Q: The target is the flowering-plant tRNA(adenine(34)) deaminase: MTSQETHIFMELAIQQAKLAMGALEVPVGCVIVEDGKVIASGRNRTTETRNATRHAEMEAIDVLLEQWQKNGLSMTEVAKKFSNCSLYVTCEPCIMCASALSNLGIKEVFYGCSNDKFGGCGSILSLHLSDAVSPNKGFKCAGGIMAEEAVLLLRTFYEQGNPNAPKPHRPLAHQTTT

The starting minibinder is: QSLSEKLSELFRKKLEKGLSPDEAFEEVVKFAKENGDLTFEIFSLNDENFKKAFIKELYDYYIEYYDYQ

A model of the two together, with the target as the first chain:
Amino acid sequence: MTSQETHIFMELAIQQAKLAMGALEVPVGCVIVEDGKVIASGRNRTTETRNATRHAEMEAIDVLLEQWQKNGLSMTEVAKKFSNCSLYVTCEPCIMCASALSNLGIKEVFYGCSNDKFGGCGSILSLHLSDAVSPNKGFKCAGGIMAEEAVLLLRTFYEQGNPNAPKPHRPLAHQTTT
Amino acid sequence: QSLSEKLSELFRKKLEKGLSPDEAFEEVVKFAKENGDLTFEIFSLNDENFKKAFIKELYDYYIEYYDYQ
């Protein structure tokens, strides 16, 4: 991908992040590209769906899986299609999303800002890197694309949230194995 | 409602019935298998990182939901 194409698609992911912020969701956006065309998009929908796993990447992946399931594609055929796809996301994929992308055989991932708490593409784990004994060979990964804009959206969202927001109560999730 | 949303709801309901997060996840995998869904293939790839992160996301949300209410 050229640097200009990368910027164009990240701009589209930023547009999805802005839609999320307007919907009072964490402003993370994602597009999936095949052969220079956006074939799916997604944004954070965790509050709207009451499902904390509905990150932008999972939303975009599910759009494609639903379409391809209707067309009767096997997992081998799905992996073949993902091997030609690039994913653009405004924030580093978390461990859940990075694992899913690796298992699906995504070709490459471009991201904006880092995810220092749960990032799976360099911050906490590096699930994009292949393991010599793993059947998954990983995926190409590059961050820092429009990162300042991605950070600004996140900062704006969390500053709206007011540090005095009700009850960020965490009983010790103290059984970390749970 | 998508299959992913149904799986999240099932996970929550199993926790409410007293199952551990690991037990609730196994019920989710079983349900996904019975429905023959491509999302099931992701969950069944025996990926401990995916499993733990998935459980963490749903469990943390479940705890916040009930404490916040």

A: All structures and outcomes here come from computation, not measurement.

Q: How is predicted binding affected by E57P in the binder?

A: Negatively. Glu57, in helix 4, rests against target Ala52, while the variant has no reliable placement. Proline probably disrupts this contact-bearing helix.

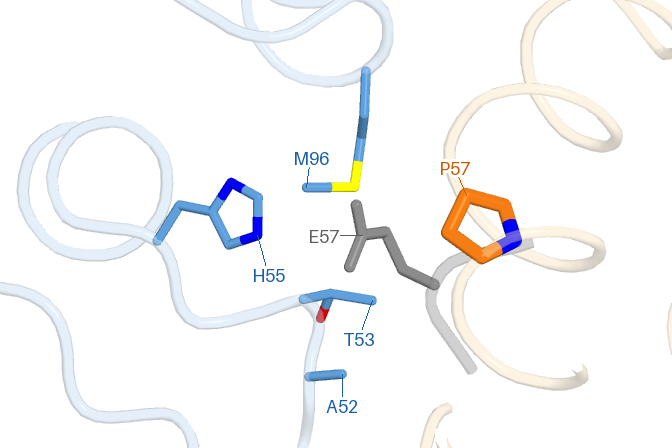
E57P overlaid on the earlier pose near Ala52 and Thr53, with the old side chain gray, the new one orange and target residues blue. In every panel, a dashed line is a polar contact in that particular model; the description keeps to bonds found in a majority of the models.

Q: Compared with the best design so far, does K33E improve predicted binding?

A: No, it declines, and the pose becomes uncertain. Lys33, in helix 2, has no lasting target contact, so contacts don't explain this.

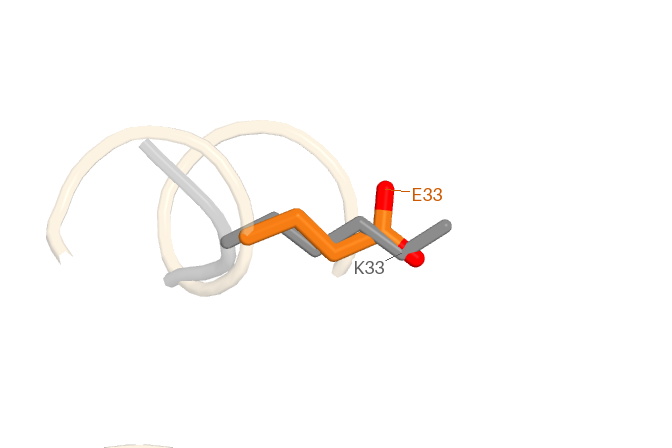
K33E overlaid on the earlier pose, with no target residue close enough to show.

Q: Does E41D/F50N/E57M tighten or loosen the modelled complex?

A: It loosens it, leaving no dependable pose. Glu41 originally meets target Met75, Glu57 meets Ala52, and Phe50 covers Met96, Ser99 and Ala100. Small, polar asparagine may suit that largely nonpolar patch poorly, but no swap is tested alone.

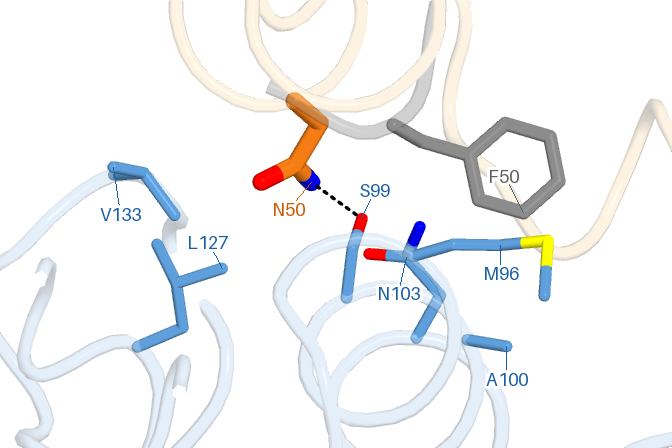
F50N near target Met96, Ser99 and Ala100.

Q: Is L38R/A53N/K56Y a weaker or stronger partner?

A: Weaker, the prediction suggests, with its placement in doubt. Leu38 lies against target Leu65, Gln69 and Met75, Ala53 against Ile95 and Met96, and Lys56 against Phe118. Putting charged or polar groups on the first two patches could be costly.

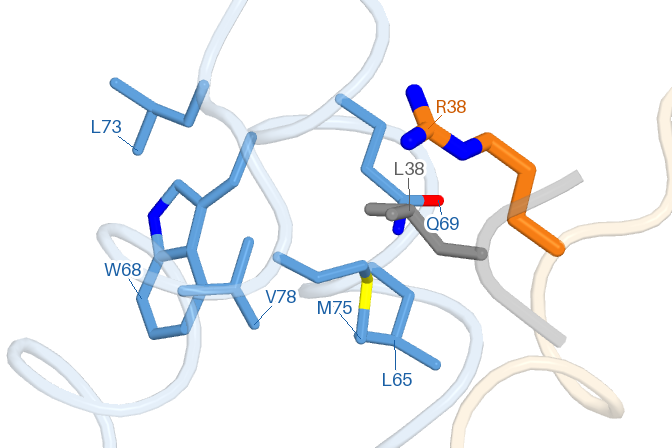
L38R near target Leu65, Gln69 and Met75.

Q: What does Y61L/E64D do to predicted binding?

A: It weakens it, and no pose is trustworthy. In helix 4, Tyr61 leans on target Arg50 and Ala52, while Glu64 only grazes His169. Losing the ring is a plausible, unproven cause.

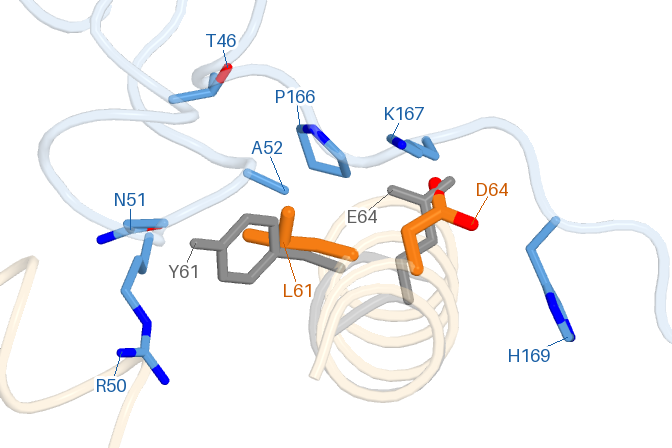
Y61L/E64D near target Arg50, Ala52 and His169.

Q: Does N49Y improve on the best design so far?

A: Yes, predicted binding improves, and the swap is kept. Asn49, in helix 4, touches target Leu127, whereas tyrosine reaches Leu125 too. Its ring probably covers these leucines better, though the binder also shifts, bringing Phe43 onto target Leu104.

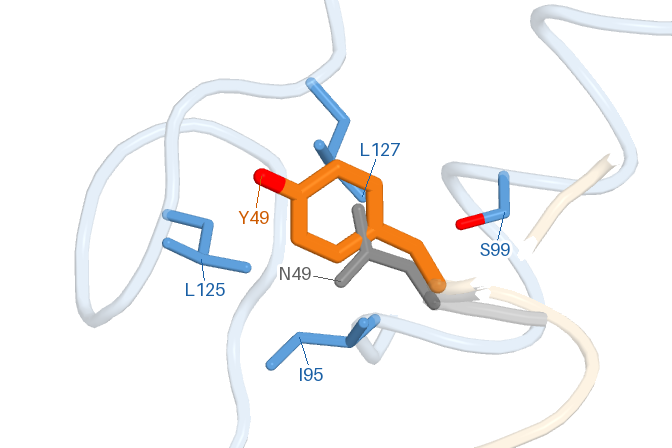
N49Y near target Leu125 and Leu127.

Q: In the model, does E5I/K56E/E57H tighten or loosen the complex?

A: It loosens it greatly. Position 5 keeps target Thr49 but loses Arg50, positions 56 and 57 both leave Phe118, and His57 merely brushes Asn51 and Ala52. The binder moves, pulling Ile42 off target Leu65 and Leu104. The blame can't be divided among the swaps.

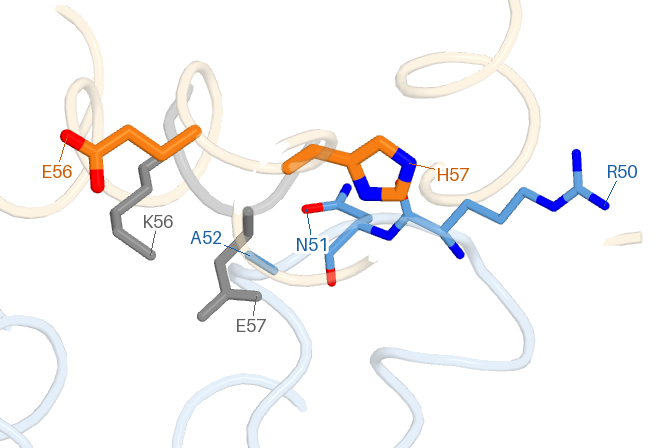
K56E/E57H near target Arg50, Asn51 and Ala52, with the old binder overlaid on the new pose.

Q: Does I42L make a weaker or stronger partner?

A: Weaker, by prediction. Ile42, in helix 3, nestles among target Leu65, Met75 and Leu104. Leucine keeps Leu104 and gains Ala100 but loses the other two. Both are hydrophobic, so the branching pattern seems to matter.

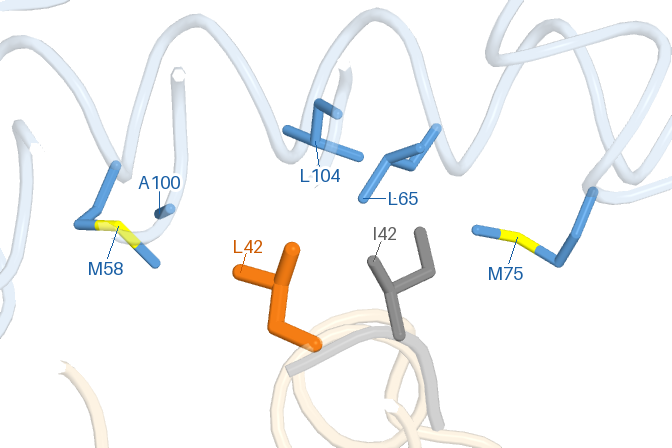
I42L near target Leu65, Met75, Ala100 and Leu104.

Q: How does E64K affect computed binding?

A: Negatively. Glu64 now hydrogen-bonds to target His174, and lysine finds no stable partner. The pose also shifts, separating binder Phe54 from target Met96, so the cost may extend beyond one bond.

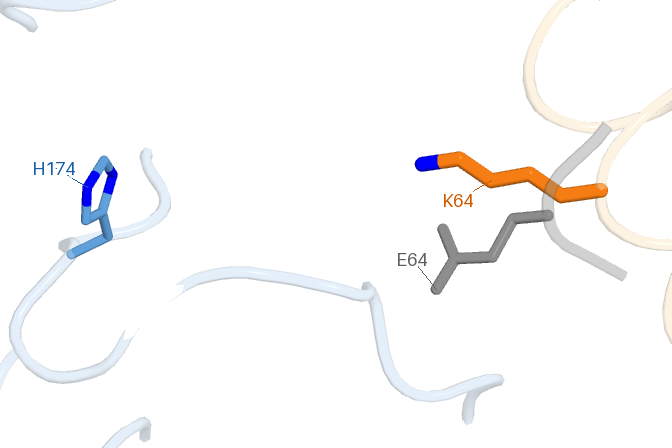
E64K near target His174.

Q: Is F50R/F54V predicted to bind better than the best design so far?

A: No, worse. Arg50 hydrogen-bonds to target Ser134 and touches Ser99 and Leu127, but gives up Phe50's contacts with Met58, Met96 and Ala100. Val54 keeps target Met96 and loses Thr53. In the shifted pose, new polar contacts apparently can't replace the two rings.

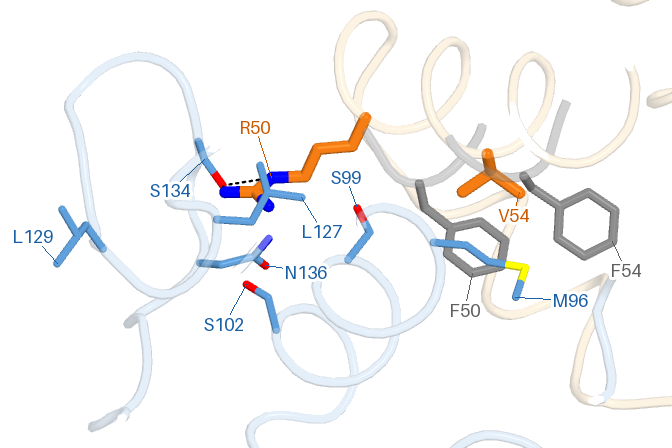
F50R/F54V near target Met96, Ser99 and Ser134, with the old binder overlaid on the new pose.

Q: Does T39K tighten or loosen the predicted complex?

A: It loosens it sharply, with no credible pose. Thr39, in helix 3, hydrogen-bonds to target Asp62. Lysine might seem a natural match for aspartate, but its long, charged side chain may fit badly beside target Leu65.

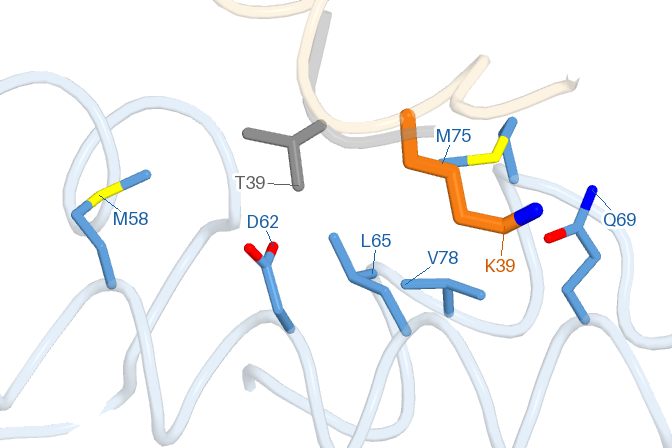
T39K overlaid on the earlier pose near target Asp62 and Leu65.

Q: Is the F43V variant a weaker or stronger partner?

A: Stronger in the model, so it carries forward. Phe43, in a loop, touches target Ala100, Asn103 and Leu104, and valine retains only the first two. The smaller side chain may sit more comfortably, but the contacts alone don't explain the gain.

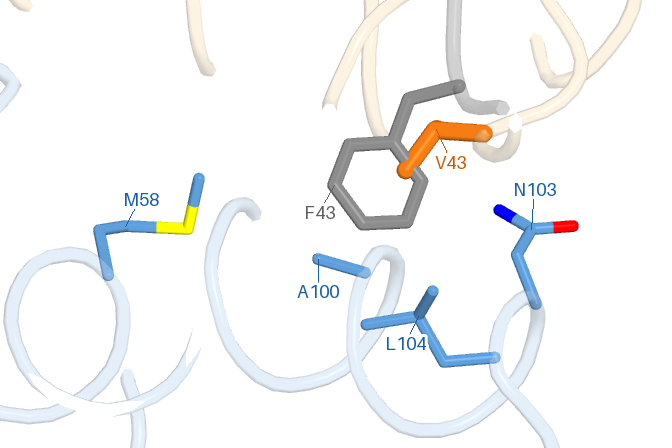
F43V near target Ala100, Asn103 and Leu104.

Q: How is predicted binding affected by E48P/F54Y/D67K?

A: Positively, and all three stay. Tyr54 meets target Thr53 and Met96 just as phenylalanine does, while positions 48 and 67 make no lasting contact before or after. Binder Ser44 gains a backbone hydrogen bond to target Asn103. Proline might steady the start of helix 4, but the credit is unresolved.

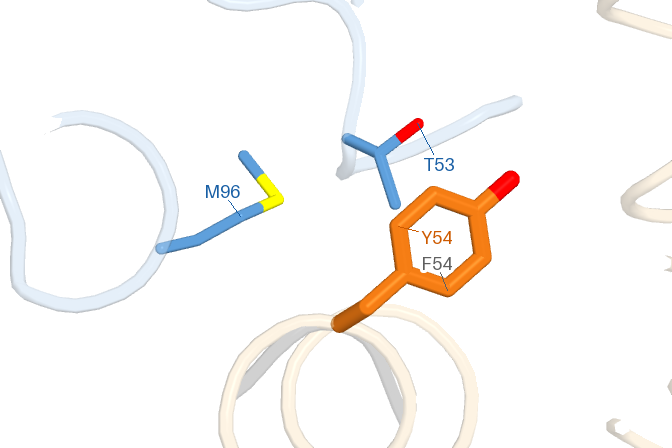
F54Y near target Thr53 and Met96.

Q: Does S4G/R12K improve on the best design so far?

A: No, computed binding declines. In helix 1, Gly4 preserves the backbone hydrogen bond to target Asn51 but loses serine's contacts with Thr49 and Arg54. Position 12 has no steady contact either way, making the missing side chain the likelier cause.

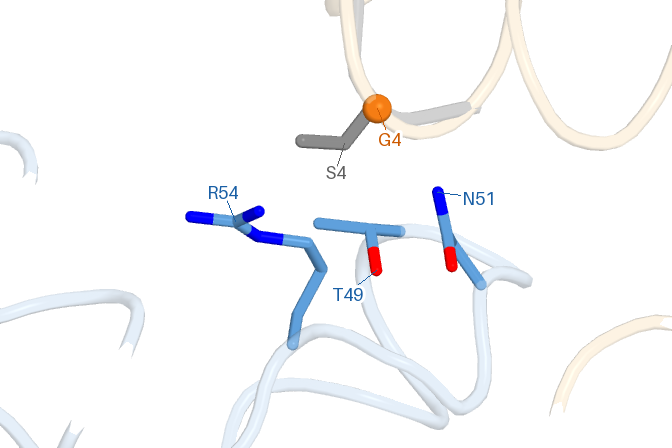
S4G near target Thr49, Asn51 and Arg54.

Q: Does F50W/Y66H tighten or loosen the modelled complex?

A: It loosens it. Trp50 still covers target Met96, Ser99 and Ala100, but the backbone hydrogen bonds from position 50 to Ser99 and from binder Ser44 to Asn103 disappear. The larger ring may be too bulky, though the swap at 66, which has no regular contact, could contribute.

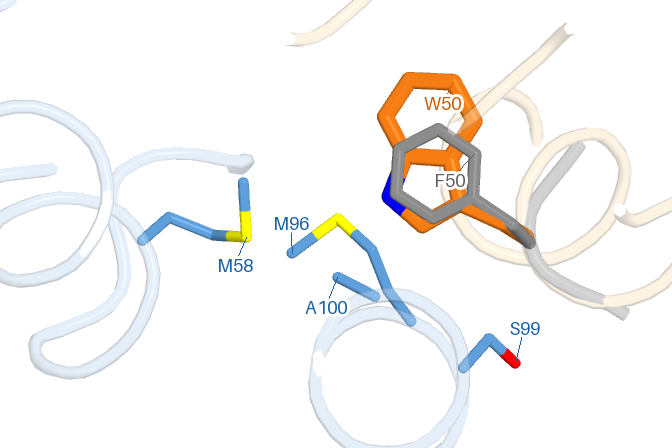
F50W near target Met96, Ser99 and Ala100.

Q: Is D47T/E57I a weaker or stronger partner?

A: Apparently neither, by prediction, so it isn't kept. Ile57 extends glutamate's contact with target Ala52 to Thr53, Met96, Phe118 and His174. In the loop, Thr47 touches target Asn103 but loses aspartate's hydrogen bonds to it and Asn136. Gain and loss may cancel.

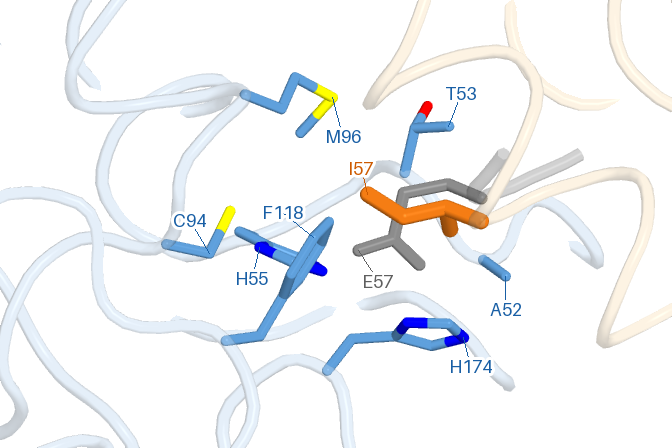
E57I near target Ala52, Thr53, Met96 and Phe118.

Q: How does E5M/Y49T affect predicted binding?

A: It doesn't, really, and the best design so far stands. Met5 keeps target Thr49 but loses the salt bridge to Arg50, while binder Thr49 keeps target Leu127 but loses Leu125. The contacts don't explain why these losses are tolerated.

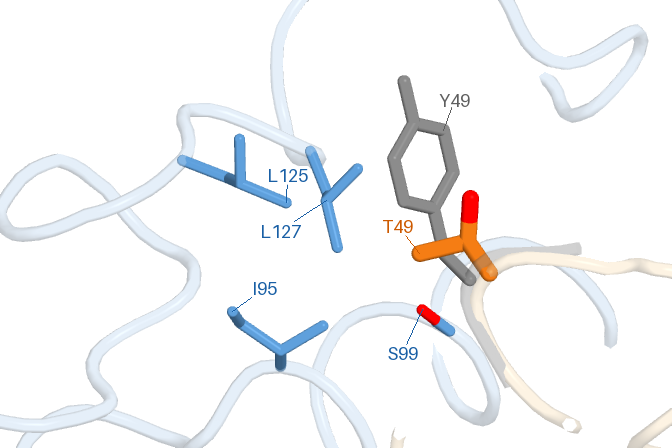
Y49T near target Leu125 and Leu127.

Q: Does S4P/T39I improve on the best design so far?

A: Yes, predicted binding improves, and both are kept. Pro4 retains serine's contacts with target Thr49 and Arg54 and the backbone bond to Asn51, and now presses against Asn51 too. Ile39 trades the hydrogen bond to target Asp62 for contact with Leu65. Either added packing could account for the gain.

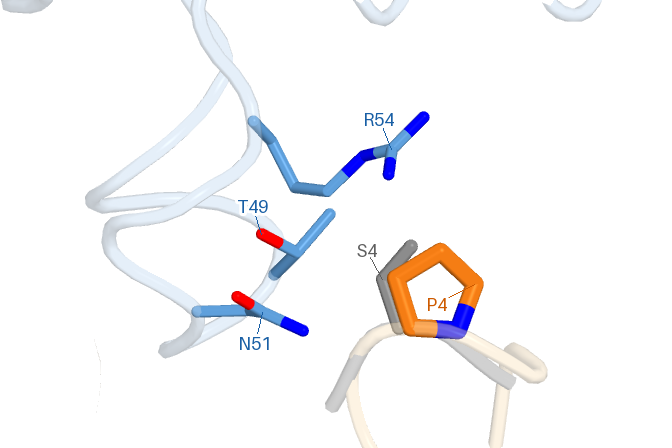
S4P near target Thr49, Asn51 and Arg54.

Q: Which design is best overall?

A: That one, combining S4P, T39I, F43V, E48P, N49Y, F54Y and D67K. It is predicted to bind far better than the start, with a confidently modelled interface: QSLPEKLSELFRKKLEKGLSPDEAFEEVVKFAKENGDLIFEIVSLNDPYFKKAYIKELYDYYIEYYKYQ

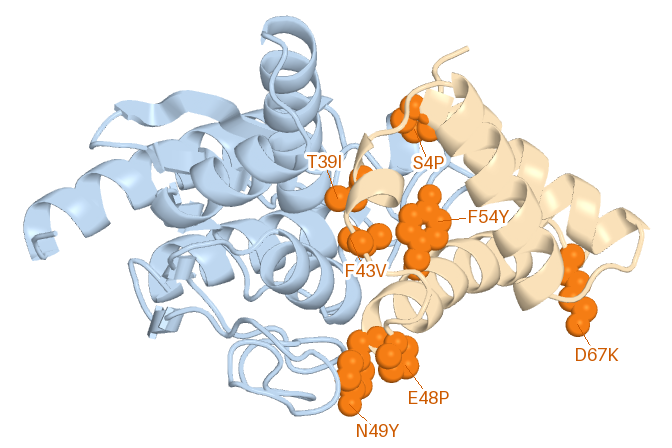
The final complex, with the target pale blue, the binder pale orange and changed side chains as orange spheres.

Q: What does this target want from a binder?

A: The predictions favor well-fitted hydrophobic side chains. Binder Leu38, Ile39 and Ile42 gather around target Leu65, with compact Val43 against Ala100. In helix 4, Phe50, small Ala53 and aromatic Tyr54 surround target Met96, while Tyr61 meets Arg50 and Ala52. Tyr49 suits target Leu125 and Leu127, though the ring may be dispensable.

At the edges, they favor proline over glycine at binder position 4, Lys56 against target Phe118, glutamate at 64, and hydrogen bonds from Ser44 and Asp47 to target Asn103.

They disfavor proline at 57, lysine at 39 or 64, leucine at 42 and glutamate at 33. Replacing Phe50 and putting polar groups at 38 or 53 also look unfavorable, though only combined swaps support that.